Fitting a minibinder to a bacterial thioesterase domain

A phenylalanine on one helix is the landmark of this site on a bacterial thioesterase domain-containing protein. Leucines and alanines surround it, with charged residues and a proline-bearing loop farther out. The binder is a three-helix miniprotein of 65 residues.

Target sequence: MADSEQDKRDRLARQFIEALPFARALGLELTRIGEGEAEITLPWRDDLVGDPEAGVIHGGAVSALMDTCGGAAVMSHADVPAGTATLDLRLDYMRPATPGQALRAVAHCYHVTRSVAFMRAEAFDDDASRPVAAATGAFTVER

Starting binder: NEMRRLRIKKMFLGQLLRAMFYMGETGEEAKKYLDEILEEFLKESDDEEDKRIAREVAAEIRALL

Predicted complex (target, then binder):
């Protein structure tokens, strides 16, 4: 069966995420990347719960998901020639993720200067109409 | 060690992702670019373990293309 060019890009992008130890440790899964956009899923895991009484995922796991997704989006932007690293990340935690549901982050790199790239992202559980969190971030542009 | 491998892998994959998404390169064109990335790395590195790992990483990535 012939490989599509998209299949090849998907395999490479998956390997890129797996080369990020913290992202790999969290079990992040890259589901889409291209043209300054990325989607990453954080599958539900009980050991990511922050407050056991509330049973909700730790805000740190949400921030790691969105940071990684933002970095992937920046990396995939046409004007980012090599690597990137986080300079600044601001999250608004709008509501707790529903326990047992995966989180899906969607990020878009909307502006690139010579040295800094900017992105915005949202994270959702199964309810696509109501974000769990939103983020904006600034990332280095390595040449 | 494993961290050294991951650093090199991230570096090579970062450049290849740009080539395939931004430059519109096919998998075959990306293979040629990978060869150039490896050649440049080998020329600029003076660490023999890094060079050994870079060759292994490049072969691994090439198999994905």
């Amino acid at each position: 069966m012939a490989d599509s060019e998209q299949d090849k890009r998907d395999r490479l992008a998956r390997q890129f995420i797996e080369a990020l130890p913290f992202a790999r440790a969290l079990g992040l899964e890259l589901t889409r990347i291209g043209e300054g956009e990325a989607e990453i899923t954080l599958p539900w895991r009980d050991d990511l719960v922050g407050d056991p009484e509330a049973g909700v995922i730790h805000g740190g796991a949400v921030s790691a998901l969105m940071d990684t997704c933002g970095g992937a989006a920046v990396m995939s932007h046409a004007d980012v020639p090599a690597g990137t690293a986080t300079l600044d990340l601001r999250l608004d935690y709008m509501r707790p993720a529903t326990p047992g549901q995966a989180l899906r982050a969607v990020a878009h790199c909307y502006h690139v200067t010579r040295s800094v790239a900017f992105m915005r992202a949202e994270a959702f559980d199964d309810d696509a109409s109501r974000p769990v969190a939103a983020a904006t971030g600034a990332f280095t542009v390595e040449r | 060690n494993e961290m050294r491998r991951l650093r090199i892998k991230k570096m090579f994959l970062g450049q290849l992702l740009r080539a395939m998404f931004y430059m519109g390169e096919t998998g075959e064109e990306a293979k040629k670019y990978l060869d150039e990335i490896l050649e440049e790395f080998l020329k600029e590195s003076d660490d023999e373990e890094d060079k050994r790992i870079a060759r292994e990483v490049a072969a691994e990535i090439r198999a994905l293309l």

All the structures here are predictions, and each outcome is a ranking computed from the modelled interface, with nothing measured.

At the start, the binder's first helix lies across the target's L12, Q15 and F16, the phenylalanine in question. The binder's last residues, L64 and L65, also reach the target's L12. Each trial makes one or more swaps in the incumbent, the best design so far, and is compared with it. Swaps always refer to binder residues.

1. What happens with L13->R + L64->Q? The design ranks far lower. In the incumbent, both leucines rest against the target's L12 and Q15, and L13 also meets the target's F16. The variant cannot be placed reliably, so its new contacts are unknown. Putting charged and polar groups on a largely greasy patch is a plausible cost, though the two swaps cannot be judged separately.

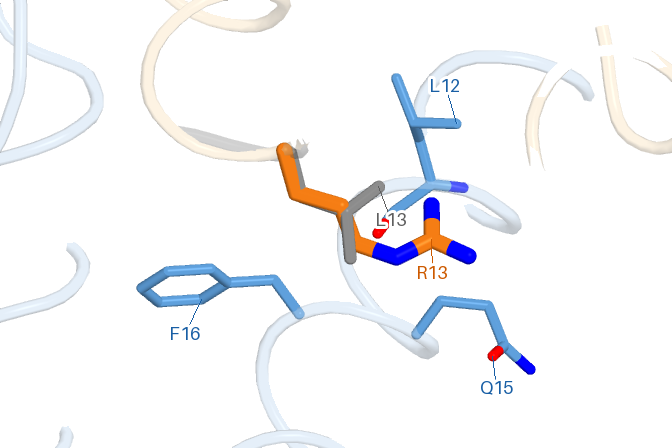
L13->R near the target's L12, Q15 and F16, with the old side chain gray, the new one orange and target residues blue. In every panel, a dashed line is a polar contact in that particular model; the discussion ignores those that don't recur across predictions.

2. How does L6->W + L64->F fare? It ranks far below the incumbent. L6, early in the first helix, normally lies against the target's A19 and P21, while L64 sits beside the target's L12 and Q15. With the aromatic pair, no dependable complex emerges. Both replacements are hydrophobic, so the trouble may be the size or shape of either ring.

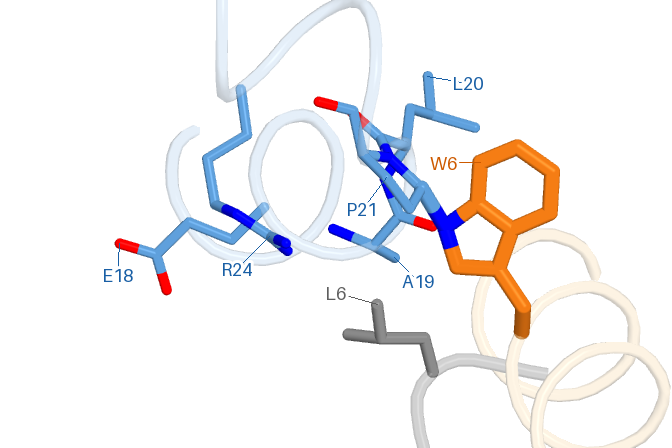
L6->W with the target's A19, P21 and R24.

3. What does L65->R do at the end of the chain? This single swap ranks much lower. L65 touches the target's L12 and makes a backbone hydrogen bond to the target's K8, but with arginine the binder's position becomes uncertain. The swap removes a nonpolar partner for that leucine and brings positive charge near the target's K8 and R11. Either effect could be responsible.

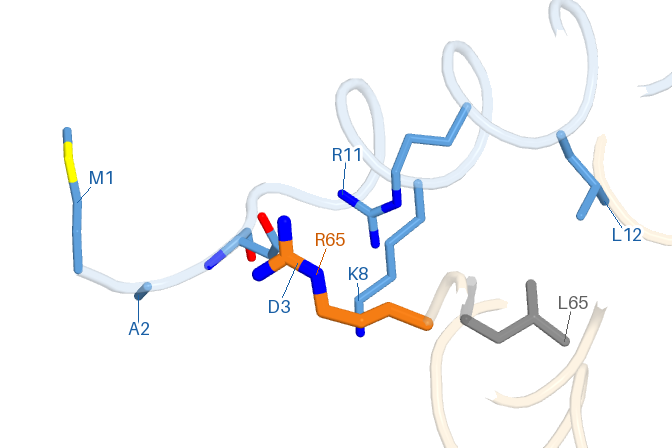
L65->R beside the target's K8, R11 and L12.

4. And L13->F? The ranking falls steeply, and the prediction offers no trustworthy arrangement of the two chains. Phenylalanine keeps the greasy character of the leucine that sits among the target's L12, Q15 and F16, but it is larger and flatter. Since this swap comes alone, it suggests that position 13 needs a particular shape as well as a hydrophobic surface.

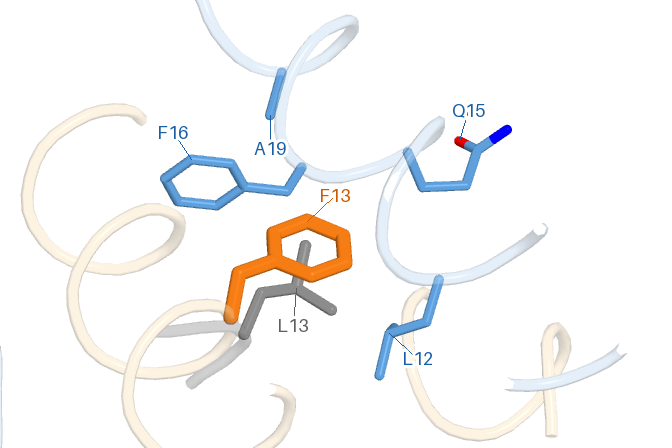
L13->F among the target's L12, Q15, F16 and A19.

5. Where does R18->H + G27->L land? Far lower, with no convincing placement on the target. In the incumbent, R18 reaches the target's loop at P81, and G27, at the start of the second helix, makes a backbone hydrogen bond to the target's E5. Histidine has less reach than arginine, and leucine adds bulk where there was no side chain, but which matters more is unresolved.

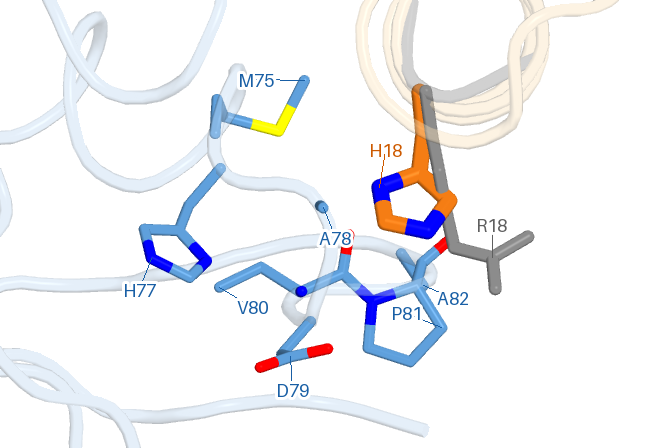
R18->H beside the target's V80, P81 and A82.

6. What comes of Y22->S? The design ranks higher. Y22, late in the first helix, leans on the target's A78, whereas the serine forms a hydrogen bond to the backbone of the target's V80. A loop can offer backbone groups that a helix keeps tied up, and a short hydroxyl side chain seems to suit this one better than a bulky ring. S22 is carried forward in the new incumbent.

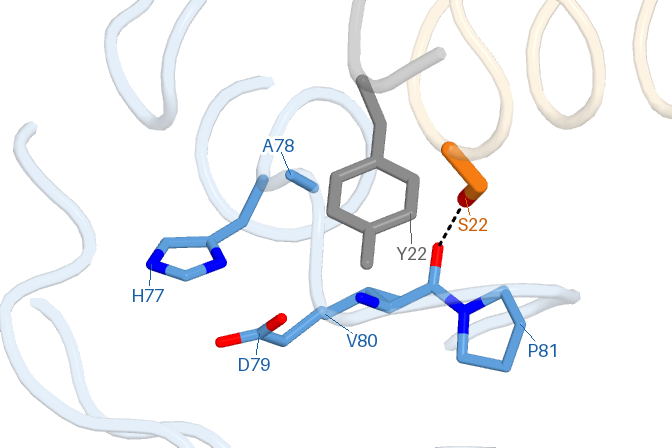
Y22->S next to the target's A78, V80 and P81.

7. How does R18->M compare? It ranks about level. The arginine now lies against the target's A82, while the methionine meets the target's G34 in a shifted interface. The binder's K10, L16 and M20 gain contacts with the target's M75, L12 and K8, respectively. Meanwhile, the binder's M3 leaves the target's P21, and its F21 leaves the target's I33. These gains and losses may cancel, and R18 stays.

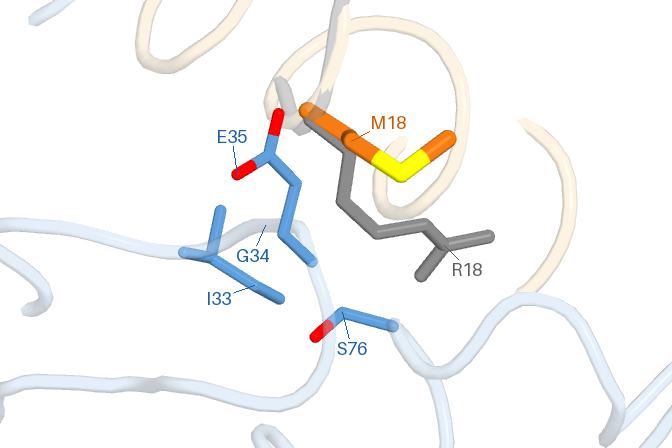
R18->M with the target's I33, G34, E35 and S76.

8. What is the effect of L17->A? The variant ranks far lower. L17 sits mid-interface against the target's L12, A13 and F16, but the alanine ends up by the target's I33. The binder's S22 finds the backbone of the target's E35, while its M3 and L64 lose the target's P21 and L12. A methyl group probably cannot fill the leucine's space, leaving the binder to settle elsewhere.

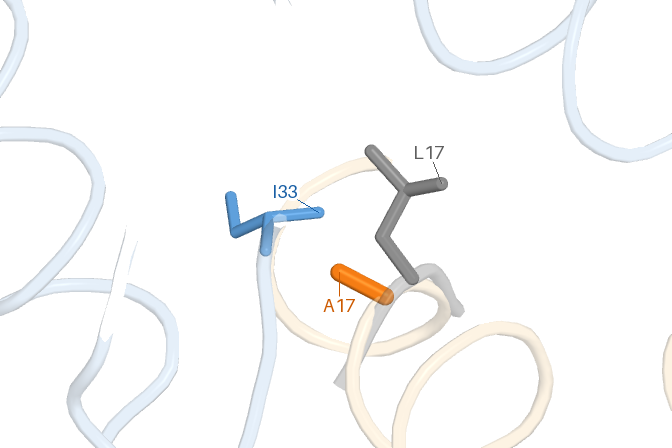
L17->A and the target's I33.

9. What about K9->R + E60->A? Together they rank much lower, and the modelled complex is too uncertain to read. In the incumbent, K9 hydrogen-bonds to the target's Q15 and lies along that residue and A19. E60, in the binder's third helix, has no consistent target partner. Arginine keeps the charge but changes the hydrogen-bonding geometry, while losing E60 might affect the binder itself, so the cause remains open.

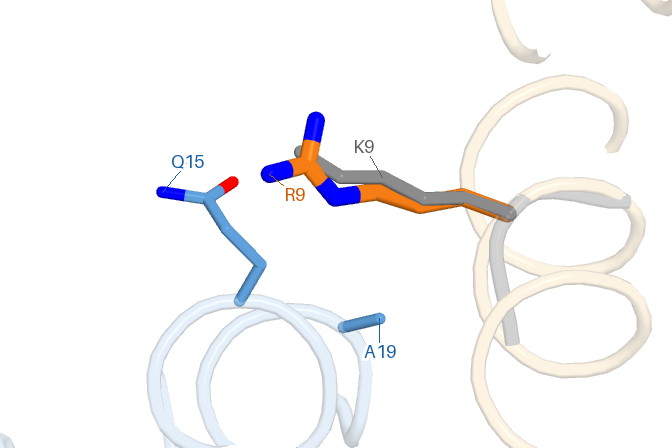
K9->R beside the target's Q15 and A19.

10. How does M11->E + K32->V turn out? It ranks higher. Neither position, in the first and second helices respectively, has a lasting contact with the target before or after. The only contact gained is between the binder's L64 and the target's R11, which does little to explain the result. An indirect effect through the binder's fold or overall charge is possible. Both swaps join S22 in the incumbent, and neither can take the credit alone.

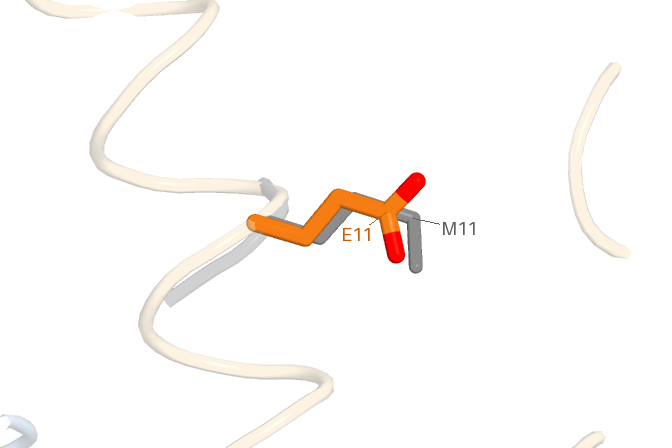
M11->E, with no target residue close enough to be drawn.

11. What follows from Q15->R in the binder's first helix? The design ranks lower. Neither glutamine nor arginine holds a steady contact with the target here, yet the binder's M3 loses the target's P21 and its L64 loses the target's R11. Extra positive charge on an already basic helix might shift how it sits, but local contacts give no explanation.

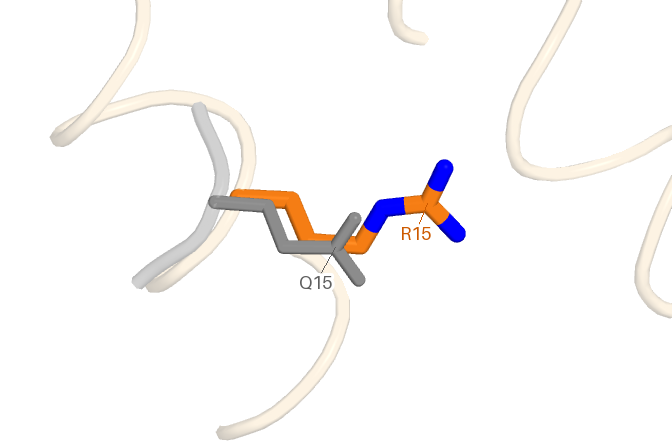
The binder's Q15->R, with no target residue near enough to show.

12. What does R18->M do in the present incumbent? This time it ranks far lower. The arginine now stretches along the target's P81, A82 and G83, and the methionine variant has no well-defined position on the target. The same swap was neutral in trial 7, before E11 and V32 arrived. The arginine may matter more now that it lies along more of the loop, so a swap tolerated once needs retesting when its surroundings change.

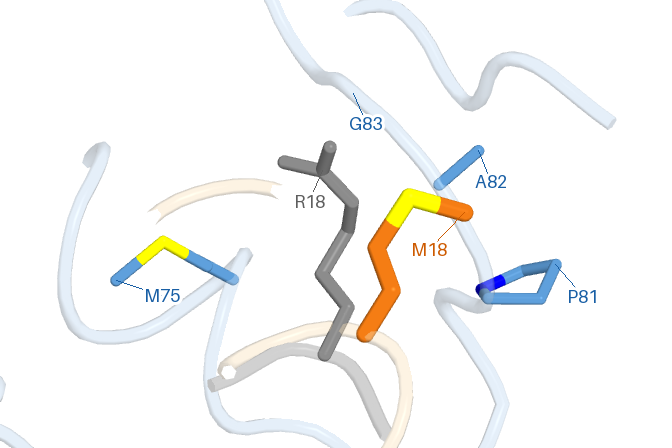
R18->M with the target's M75, P81, A82 and G83.

13. How does L6->S + G14->Q do? It ranks below the incumbent. Serine trades the leucine's contact with the target's A19 for a hydrogen bond to the target's R24. Glutamine rests on the target's F16, which the glycine only grazed. However, the binder's E2 loses its salt bridge to the target's R24, and its M3 leaves the target's P21. The new contacts apparently do not make up for the loosened start of the helix.

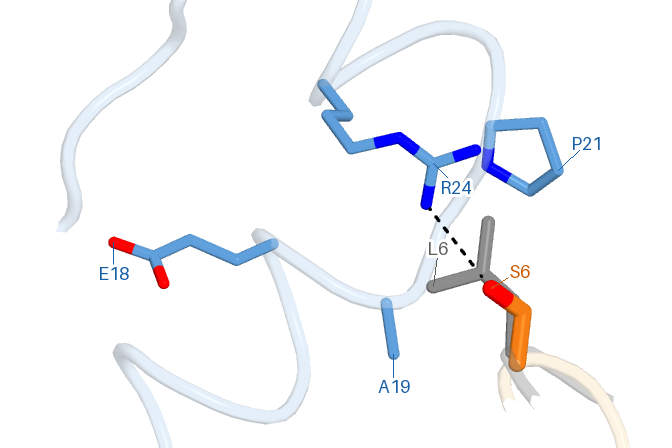
L6->S near the target's A19, P21 and R24.

14. What is the result of G27->Q + L64->Y? The ranking drops sharply, and no reliable complex is predicted. In the incumbent, the backbones of G27 and L64 hydrogen-bond to the target's E5 and R11, and L64 nestles against the target's R11, L12 and Q15. Larger side chains could disturb such close approaches. Neither position has been changed alone, so crowding is only a guess.

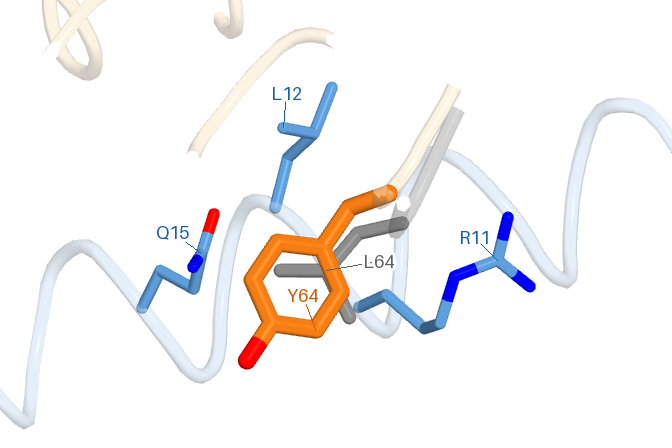
L64->Y beside the target's R11, L12 and Q15.

15. Where does N1->S + G14->Q rank? About the same, so the incumbent stays. Position 1 has no regular target contact with either side chain, and Q14 again lies against the target's F16. There seems to be room for glutamine here, without evident benefit. That points to L6->S as the likelier cause of the drop in trial 13.

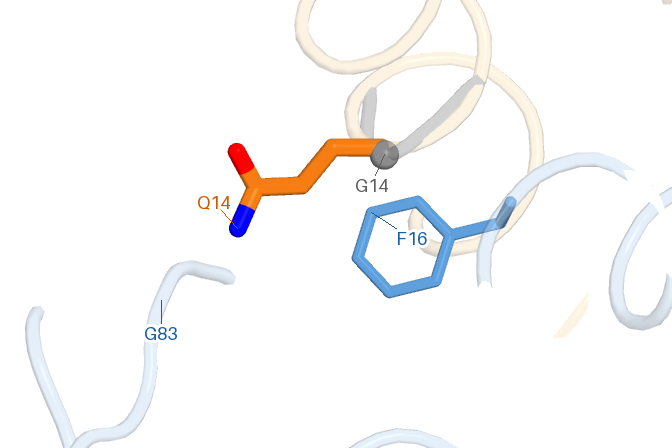
G14->Q with the target's F16 and G83.

16. What happens with L6->D + R18->I? The pair ranks far lower and leaves the binding arrangement unresolved. Aspartate puts a charge where leucine covered the target's A19. Isoleucine puts a short, branched side chain where arginine extended along the target's P81, A82 and G83. Either could be costly, and this trial cannot separate them.

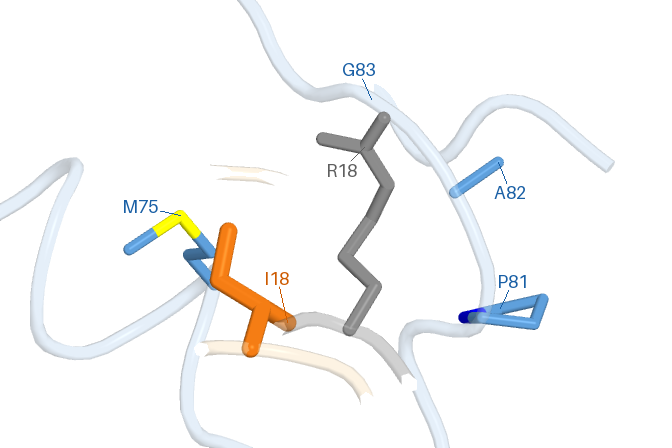
R18->I next to the target's P81, A82 and G83.

17. How does E2->D + K10->E compare? It ranks much lower. The shorter aspartate loses the salt bridge that E2 made to the target's R24. E10 still touches the target's F16 and L20, as the lysine did, but has less hydrocarbon chain to offer them and the opposite charge. Farther along, the binder's R18 loses the target's P81, and its S22 loses the bond to the target's V80. The helix seems to shift, though either swap could cause that.

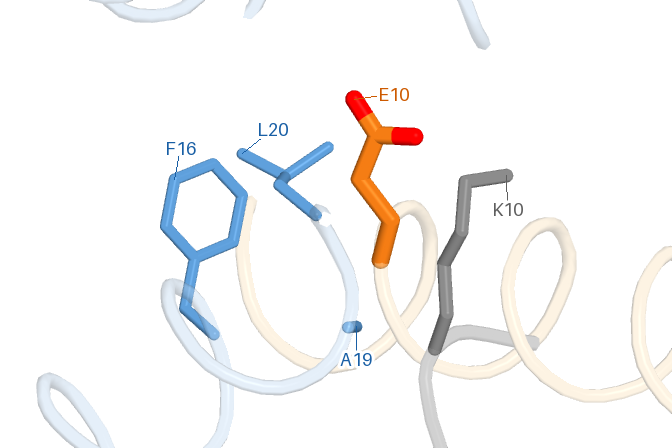
K10->E beside the target's F16, A19 and L20.

18. What does L17->V do? The design ranks far below the incumbent. Valine keeps the contact with the target's L12 and picks up M75, but no longer reaches the target's A13 or F16. The binder's F21 loses the target's M75, while its L6 gains the target's P21. As with alanine, a shorter side chain appears to underfill this space, and valine is also less at home in a helix than leucine.

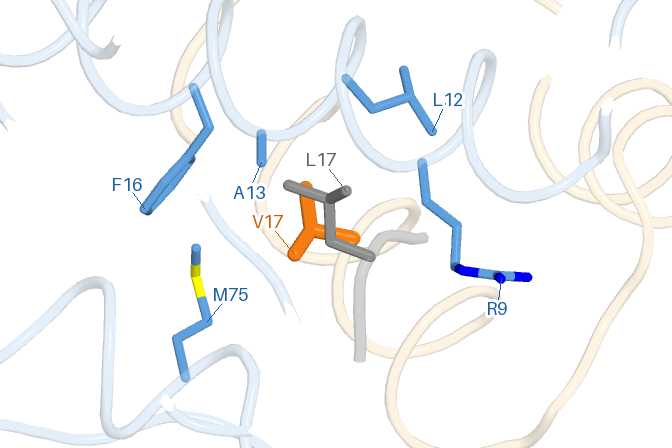
L17->V among the target's L12, A13, F16 and M75.

The best design overall is the incumbent from trial 10, carrying M11->E + Y22->S + K32->V. It ranks far higher than the start, and its interface is predicted with confidence.

Final binder: NEMRRLRIKKEFLGQLLRAMFSMGETGEEAKVYLDEILEEFLKESDDEEDKRIAREVAAEIRALL

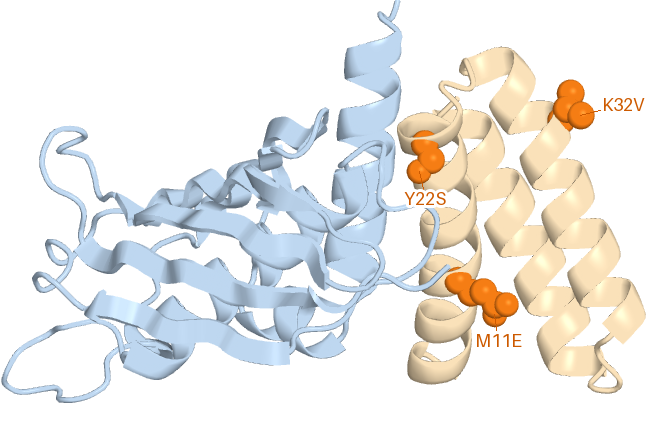
The whole final complex, with the target pale blue, the binder pale orange and the side chains that differ from the start as orange spheres.

The predictions favor a closely fitted hydrophobic center over the target's L12 and F16. Single swaps support leucine at binder positions 13, 17 and 65: phenylalanine ranks far lower at 13, as do alanine and valine at 17 and arginine at 65. The binder's L16, M20 and F21 extend this nonpolar face, though none was varied.

Along the target's loop from V80 to G83, the models prefer a small hydrogen-bonding serine at binder position 22 and, in the final setting, a long arginine at 18. Elsewhere they retain the binder's E2 for the target's R24, K9 for Q15, K10 for F16 and L20, and G27 for E5, along with leucines at 6 and 64. The evidence for these is weaker, because they were changed only in pairs. Away from the interface, the predictions favor the binder's E11 and V32 together and disfavor arginine at its position 15.

The main things to avoid, on this computed evidence, are resizing the central leucines, putting a positive side chain at the binder's last position, and trading an established salt bridge and nonpolar contacts for one new hydrogen bond.